The target was a zebrafish D-galactoside-specific lectin, isoform X1: MLLNFGLLISYVPDDYNLMFAKTVVICEGHLGVVKCGPMSGIVIFDANYGRTDNTTCLRRPHRRHLNTNCTSPNTLDIVTKSCAGRHCILAASNDVFSDPCIGTRKYLKVVFGCAGYDR

The starting binder was a nanobody: QVQLVESGGGLVQAGGSLRLACIASGRTSSIDIMAWFRQAPGKEREFVAAIDWSGGKTYYGESVKGRFTISRDNAKNTVYLQMNRLKPEDTAVYFCAAFSATGDTVSQDGLLEFWGQGTQVTVSS

Structure prediction before any mutation:
Amino acid sequence: MLLNFGLLISYVPDDYNLMFAKTVVICEGHLGVVKCGPMSGIVIFDANYGRTDNTTCLRRPHRRHLNTNCTSPNTLDIVTKSCAGRHCILAASNDVFSDPCIGTRKYLKVVFGCAGYDR
Amino acid sequence: QVQLVESGGGLVQAGGSLRLACIASGRTSSIDIMAWFRQAPGKEREFVAAIDWSGGKTYYGESVKGRFTISRDNAKNTVYLQMNRLKPEDTAVYFCAAFSATGDTVSQDGLLEFWGQGTQVTVSS
Repeated sequence: MLLNFGLLISYVPDDYNLMFAKTVVICEGHLGVVKCGPMSGIVIFDANYGRTDNTTCLRRPHRRHLNTNCTSPNTLDIVTKSCAGRHCILAASNDVFSDPCIGTRKYLKVVFGCAGYDR
Repeated sequence: QVQLVESGGGLVQAGGSLRLACIASGRTSSIDIMAWFRQAPGKEREFVAAIDWSGGKTYYGESVKGRFTISRDNAKNTVYLQMNRLKPEDTAVYFCAAFSATGDTVSQDGLLEFWGQGTQVTVSS
């Protein structure tokens, strides 16, 4: 019996990786690295370059006039392409992701997991 | 402890070329990534290029893609930035950086960073 019913397959790939999902935050102007172990590939669940809170990557957490509604819809695609494989370098840079909110200090937030290569 | 020394900066006319070098010394066996950043007067430091030390995979900012090439010489613990078709907007202090990552995942907080002092590149029209 082939266990390839779409329902069984579709509920497993994303949900089981969320049990082991990791979040990395890389402040504007910095690099981060995502690595997975041998025989594992990177799966990107979510990514944004911008700002959605008023504390992350700030030296002074009480800064005024922060744009906290700063998202870049291309971020997920860019990160997914950069991280095809077992490791990647991510630069939190306007030159990589475009500037979604001029004048706001930004960060790259990535949610990912490591999934075994199985065929 | 890693120490980084940049060289090869200078004054060049638009359309010209320069080759930057960055020599790493100290505990260089722990380096996972070497990169170039640049900072123009009055601007934030920005990413230029990076190279994965073990696999040789390279990464570039969009403004330099096709014009700049990062490369390495592991025997000399040296990374190079070949800069072609230079433009006045490439004028900046260029910093070499090295990064040492541990474990499967390293954010910037868990990434050991080592920085050079910078070398000036000036592109005149």

The site lay mostly on the target's strands, with hydrophobic L31, V33 and I89 bordered by polar K22, H30 and K35, and a helical patch at D95 and V96. The nanobody met it with all three CDR loops and part of its framework. Numbering runs sequentially along each chain, without an antibody scheme. Every structure and binding outcome here was computed, and nothing was measured.

## Round 1

F99Y+V106L, both in the nanobody's CDR3, was expected to enhance affinity and became the best design so far. Y99 kept an aromatic ring against target L31. Position 106 traded a backbone hydrogen bond with target V33 for packing against it. Binder F37 gained contact with target G29 and H30, while binder D32 lost its salt bridge to K35. Better packing may have outweighed that loss.

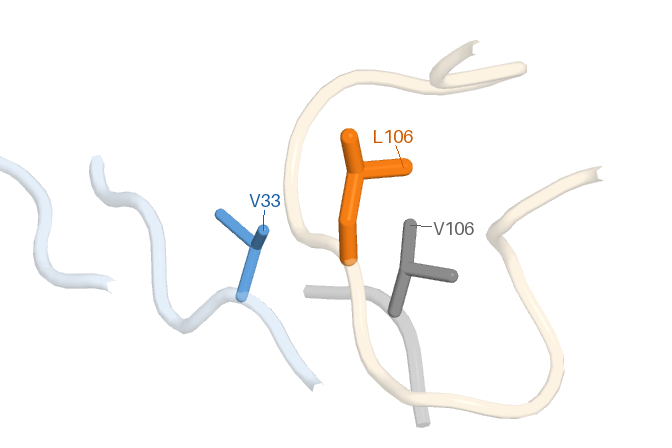
V106L beside target V33, with the old side chain gray, the new one orange and target residues blue. Throughout, dashed lines are the polar contacts of just the one model drawn; a bond that most other predictions lack is treated as absent in the text.

## Round 2

S100I+A101I+T105V brought a further predicted gain in affinity and was carried forward. Position 100 still made no steady contact, I101 now brushed target V33, and V105 gave up threonine's hydrogen bond to target K22 for a light touch on K35. These sparse contacts did not explain the gain, though three β-branched hydrophobic residues may have shaped CDR3 favorably.

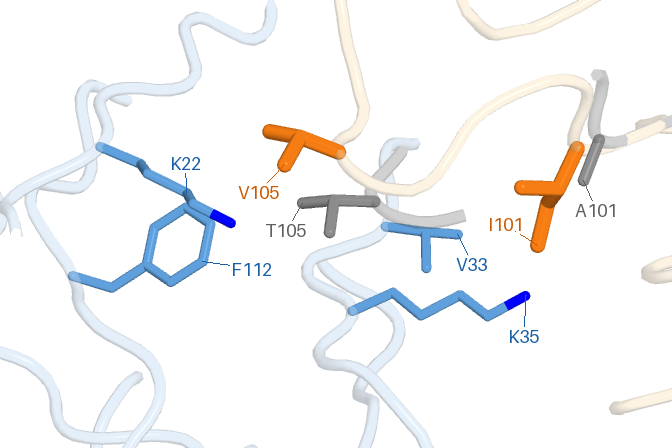
T105V and A101I near target K22, V33, K35 and F112.

## Round 3

D104E+L106T left expected affinity about unchanged and was not kept. In CDR3, the longer acid at 104 only grazed target K35, as aspartate had. Position 106 exchanged a faint contact with target V33 for one with V24.

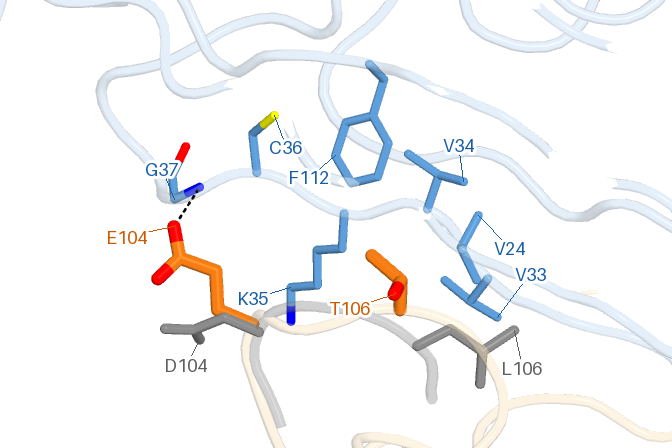
L106T and D104E near target V24, V33, K35 and F112.

## Round 4

D52Y+I101V+E113V was expected to reduce affinity sharply. The variant had no reliable placement on the target. Previously, D52 in CDR2 had brushed target H87, I101 had brushed V33, and E113 in CDR3 had hydrogen-bonded to H30. Valine's side chain cannot make that bond, but the bulky new tyrosine could also have mattered.

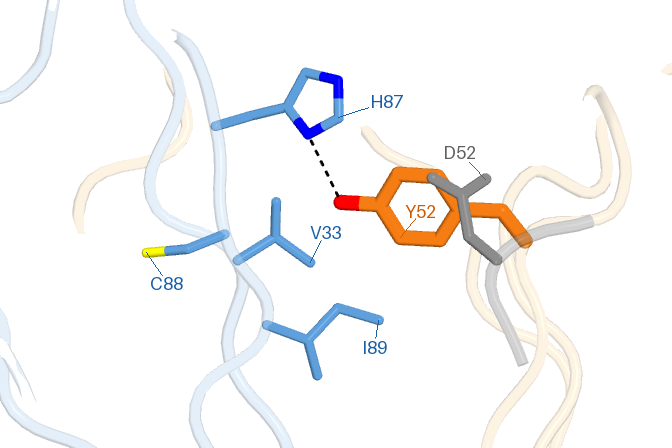
D52Y near target V33, H87, C88 and I89.

## Round 5

With Y99N+E113D, predicted affinity fell steeply. No dependable bound arrangement emerged. Asparagine removed the ring that had rested on target L31, and aspartate kept the charge at 113 but shortened its reach toward target H30. Either could have undermined the interface.

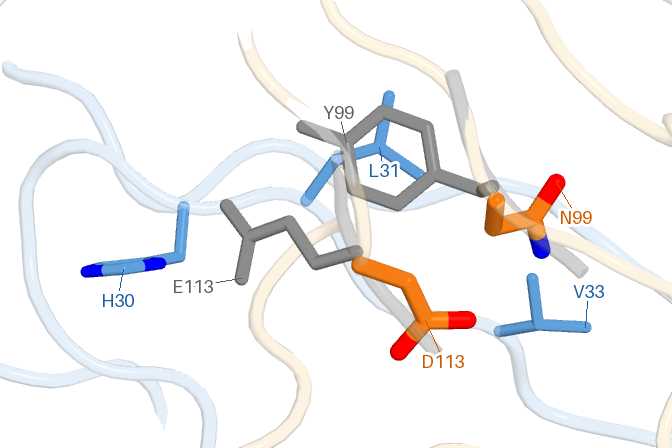
Y99N and E113D near target H30, L31 and V33, with the variant laid onto the earlier pose.

## Round 6

Y99R+L111H+E113S was also expected to reduce affinity greatly. Its binding position was uncertain. The original CDR3 residues had met target L31, G32 and H30, respectively. Placing charged or polar groups against L31 and G32 plausibly spoiled a hydrophobic fit.

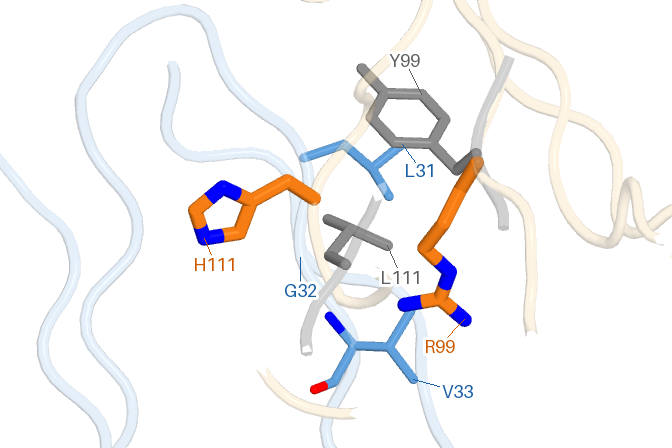
L111H and Y99R near target L31, G32 and V33, with the variant laid onto the earlier pose.

## Round 7

Y99V+L106S gave a large drop in expected affinity. The smaller V99 scarcely reached target L31, which tyrosine had covered. S106 gained packing on target V34 and F112 and a hydrogen bond to the K35 backbone, but these apparently did not compensate.

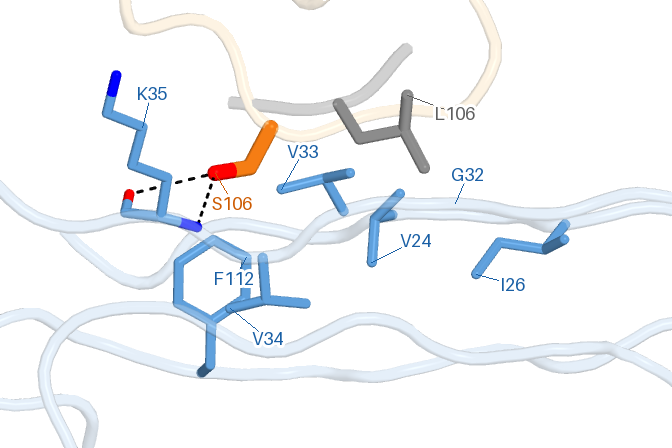
L106S near target V33, V34, K35 and F112.

## Round 8

I33L+L106I was expected to reduce affinity. In CDR1, L33 packed against target I89 as isoleucine had, while the faint contact at 106 moved from target V33 to V24. Framework R45 lost its packing on target G29, and F47 gained some on L31. Both edits only changed side-chain branching, suggesting that shape mattered.

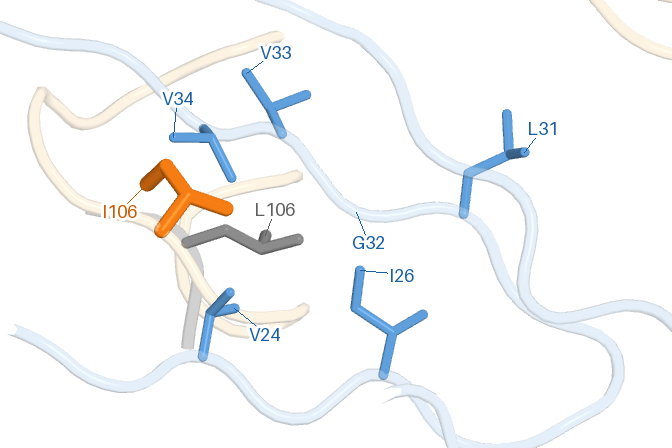
L106I near target V24, I26 and V33.

## Round 9

Predicted affinity dropped markedly with I33F+D104T. F33 extended its packing from target I89 to L31 and V33, and T104 still grazed target K35, now without a complementary charge. More contact was no advantage here: the ring may have crowded the patch, or the acid may have been missed.

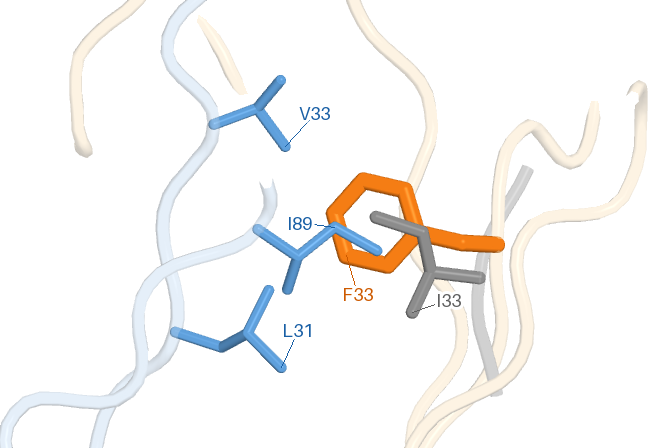
I33F against target L31, V33 and I89.

## Round 10

Y99M+L106R was expected to reduce affinity substantially. M99 still packed on target L31, and R106 lay against V24 where leucine had brushed V33. Flexible methionine may have been a poor substitute for a flat ring, and arginine added positive charge to a site already bearing lysines.

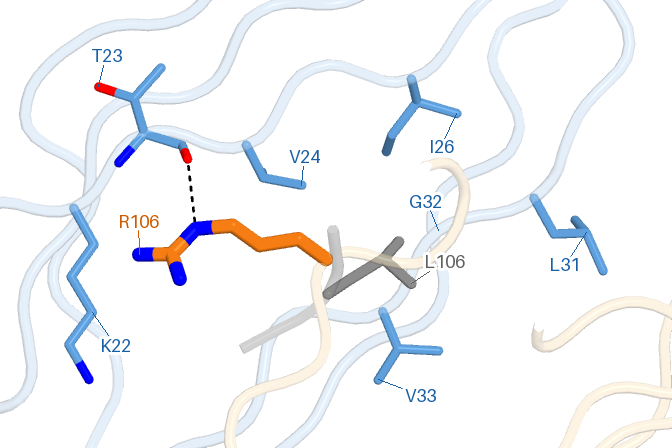
L106R near target K22, V24 and V33.

## Round 11

Y99M+L106G likewise came out far lower in predicted affinity. M99 again met target L31, and G106 formed a backbone hydrogen bond with V33, while framework E62 lost its backbone-to-backbone bond with target D95. The shared methionine was a suspect in this round and the previous one, although it was never tested alone.

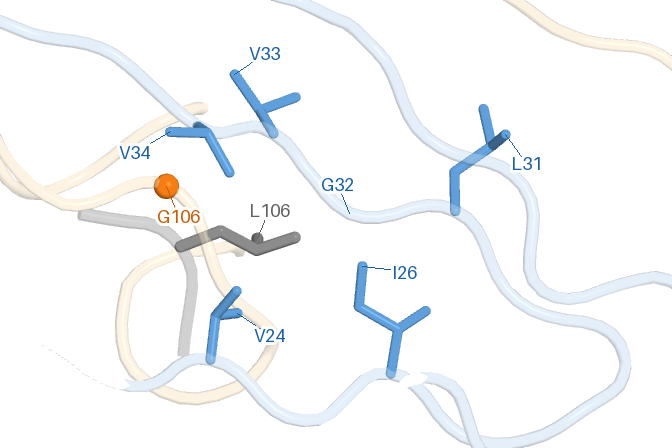
L106G near target V24, V33 and V34.

## Round 12

L106T+Q108N was expected to enhance affinity and became the best design so far. T106 packed against target K22 and F112, replacing leucine's faint contact with V33. N108 lightly touched target V25, where glutamine had no steady partner. Threonine had not made this packing alongside D104E in round 3, so its fit probably depended on the surrounding loop.

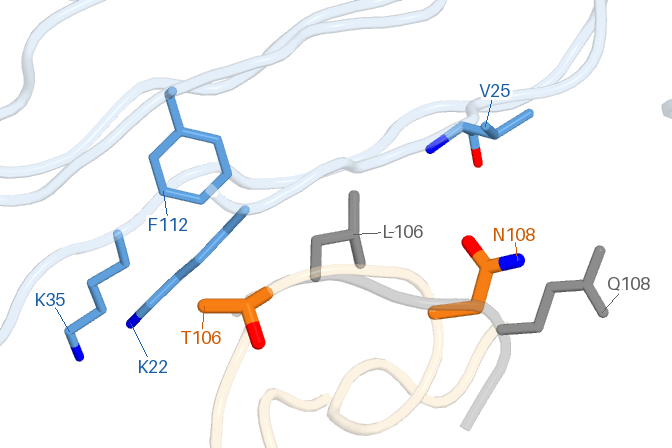
L106T and Q108N near target K22, V25, K35 and F112, with the old binder laid onto the new pose.

## Round 13

S107M+L111I+E113T brought a severe loss of expected affinity. The variant could not be placed with confidence. Before the edits, S107 had grazed target V24, L111 had packed on G32 and V33, and E113 had bonded to H30. Altered branching at 111 or shorter reach at 113 could have disturbed those neighboring contacts.

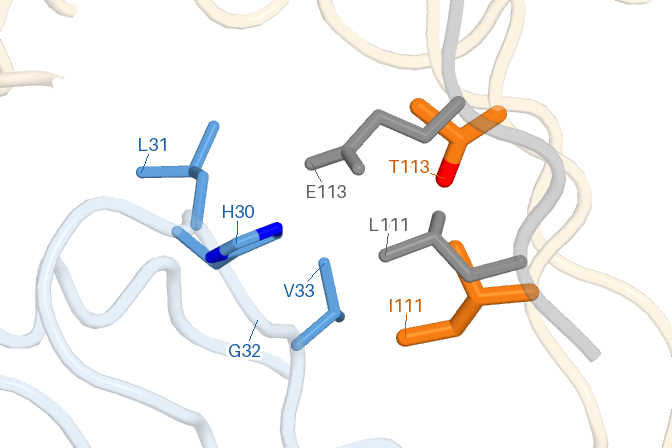
L111I and E113T near target H30, L31, G32 and V33.

## Round 14

S107R+E113N made little difference to expected affinity and was set aside. R107 lost serine's light touch on target V24. N113 merely brushed target H30, while binder Y99 gained a hydrogen bond to the L31 backbone and F47 packed on L31. The bond from E113 was thus dispensable here, perhaps because these contacts compensated.

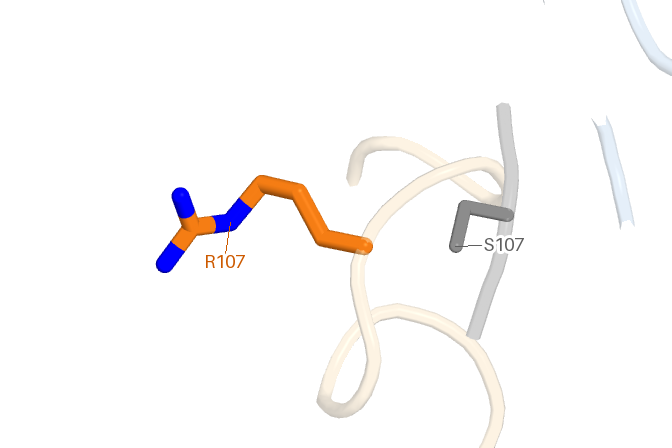
S107R, with the old binder laid onto the new pose and no target residue close enough to draw.

## Round 15

A35I+Y59F was expected to reduce affinity by a wide margin. No credible pose was found. A35 in CDR1 had just reached target L31, and Y59 in CDR2 had packed on I89. Added bulk at 35 or the missing hydroxyl at 59 could have been responsible.

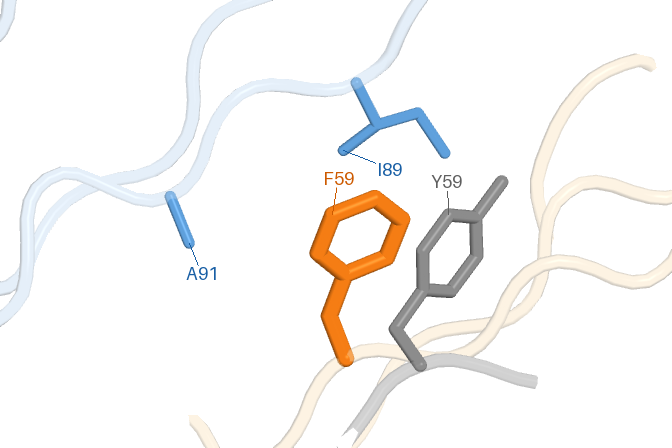
Y59F near target I89 and A91.

## Round 16

For I101K+L111F, predicted affinity was much lower. Where isoleucine had brushed target V33, K101 sat near target K35, probably a repulsive pairing. F111 kept contact with target V33 but lost G32. Binder D32 regained its salt bridge to K35, evidently too little to offset the changes.

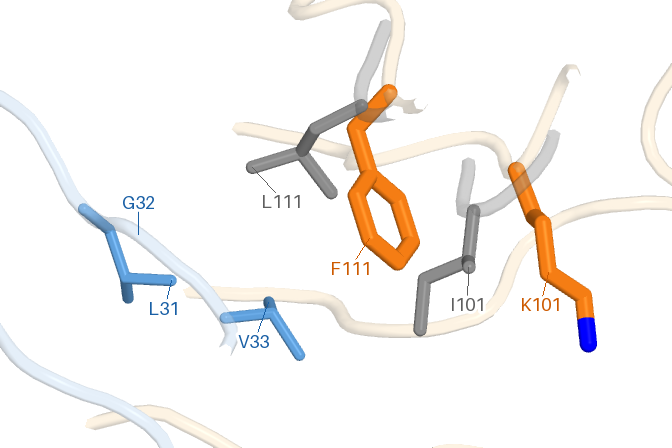
L111F and I101K near target L31, G32 and V33.

## Round 17

T106G+L111F was expected to reduce affinity heavily. Glycine replaced threonine's packing on target K22 and F112 with scattered light contacts, and may have loosened the loop. F111 this time kept target G32 but lost V33, suggesting that the ring fitted less well than leucine.

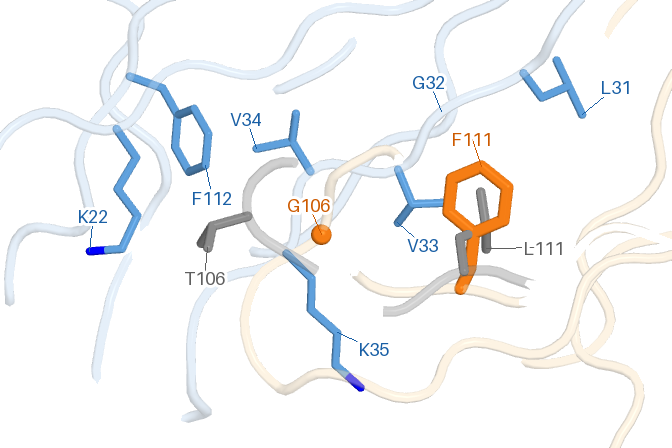
T106G and L111F near target K22, G32, V33 and F112.

## What the target wants

The best design overall came from round 12. It carried F99Y+S100I+A101I+T105V+V106T+Q108N, with a confidently modelled interface and a large expected gain in affinity over the start.

Its sequence was: QVQLVESGGGLVQAGGSLRLACIASGRTSSIDIMAWFRQAPGKEREFVAAIDWSGGKTYYGESVKGRFTISRDNAKNTVYLQMNRLKPEDTAVYFCAAYIITGDVTSNDGLLEFWGQGTQVTVSS

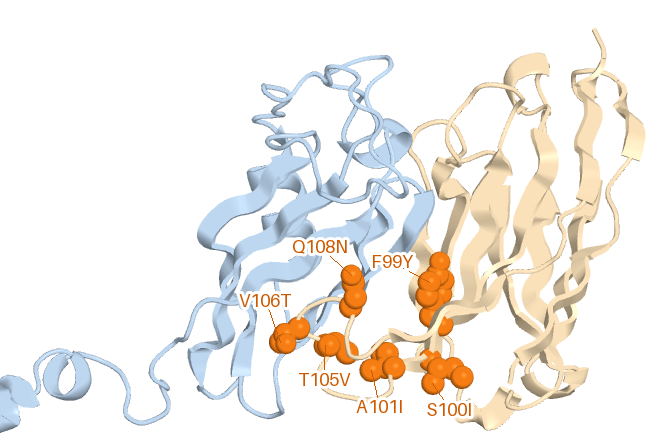
The whole final complex, with the target pale blue, the binder pale orange and side chains that differ from the start as orange spheres.

The predictions favored well-fitted hydrophobic cover for target L31, G32, V33 and I89: an aromatic ring at binder 99, leucine at 111, isoleucine at 33 and tyrosine at 59. In CDR3, V105 lay against target V33 and K35, and compact T106 against K22 and F112. The framework also carried the interface, with F37 and R45 at target G29 and H30, F47 on A91 and V96, and E62 and S63 hydrogen-bonded to D95. Binder E113 bonded to target H30, although asparagine was tolerated there alongside S107R.

The predictions disfavored designs that removed the ring at 99, replaced L111 or I33, put glycine at 106, or brought a positive charge near target K35. Because edits always came in combination, these preferences remain inferences, and additional contacts alone did not guarantee higher predicted affinity.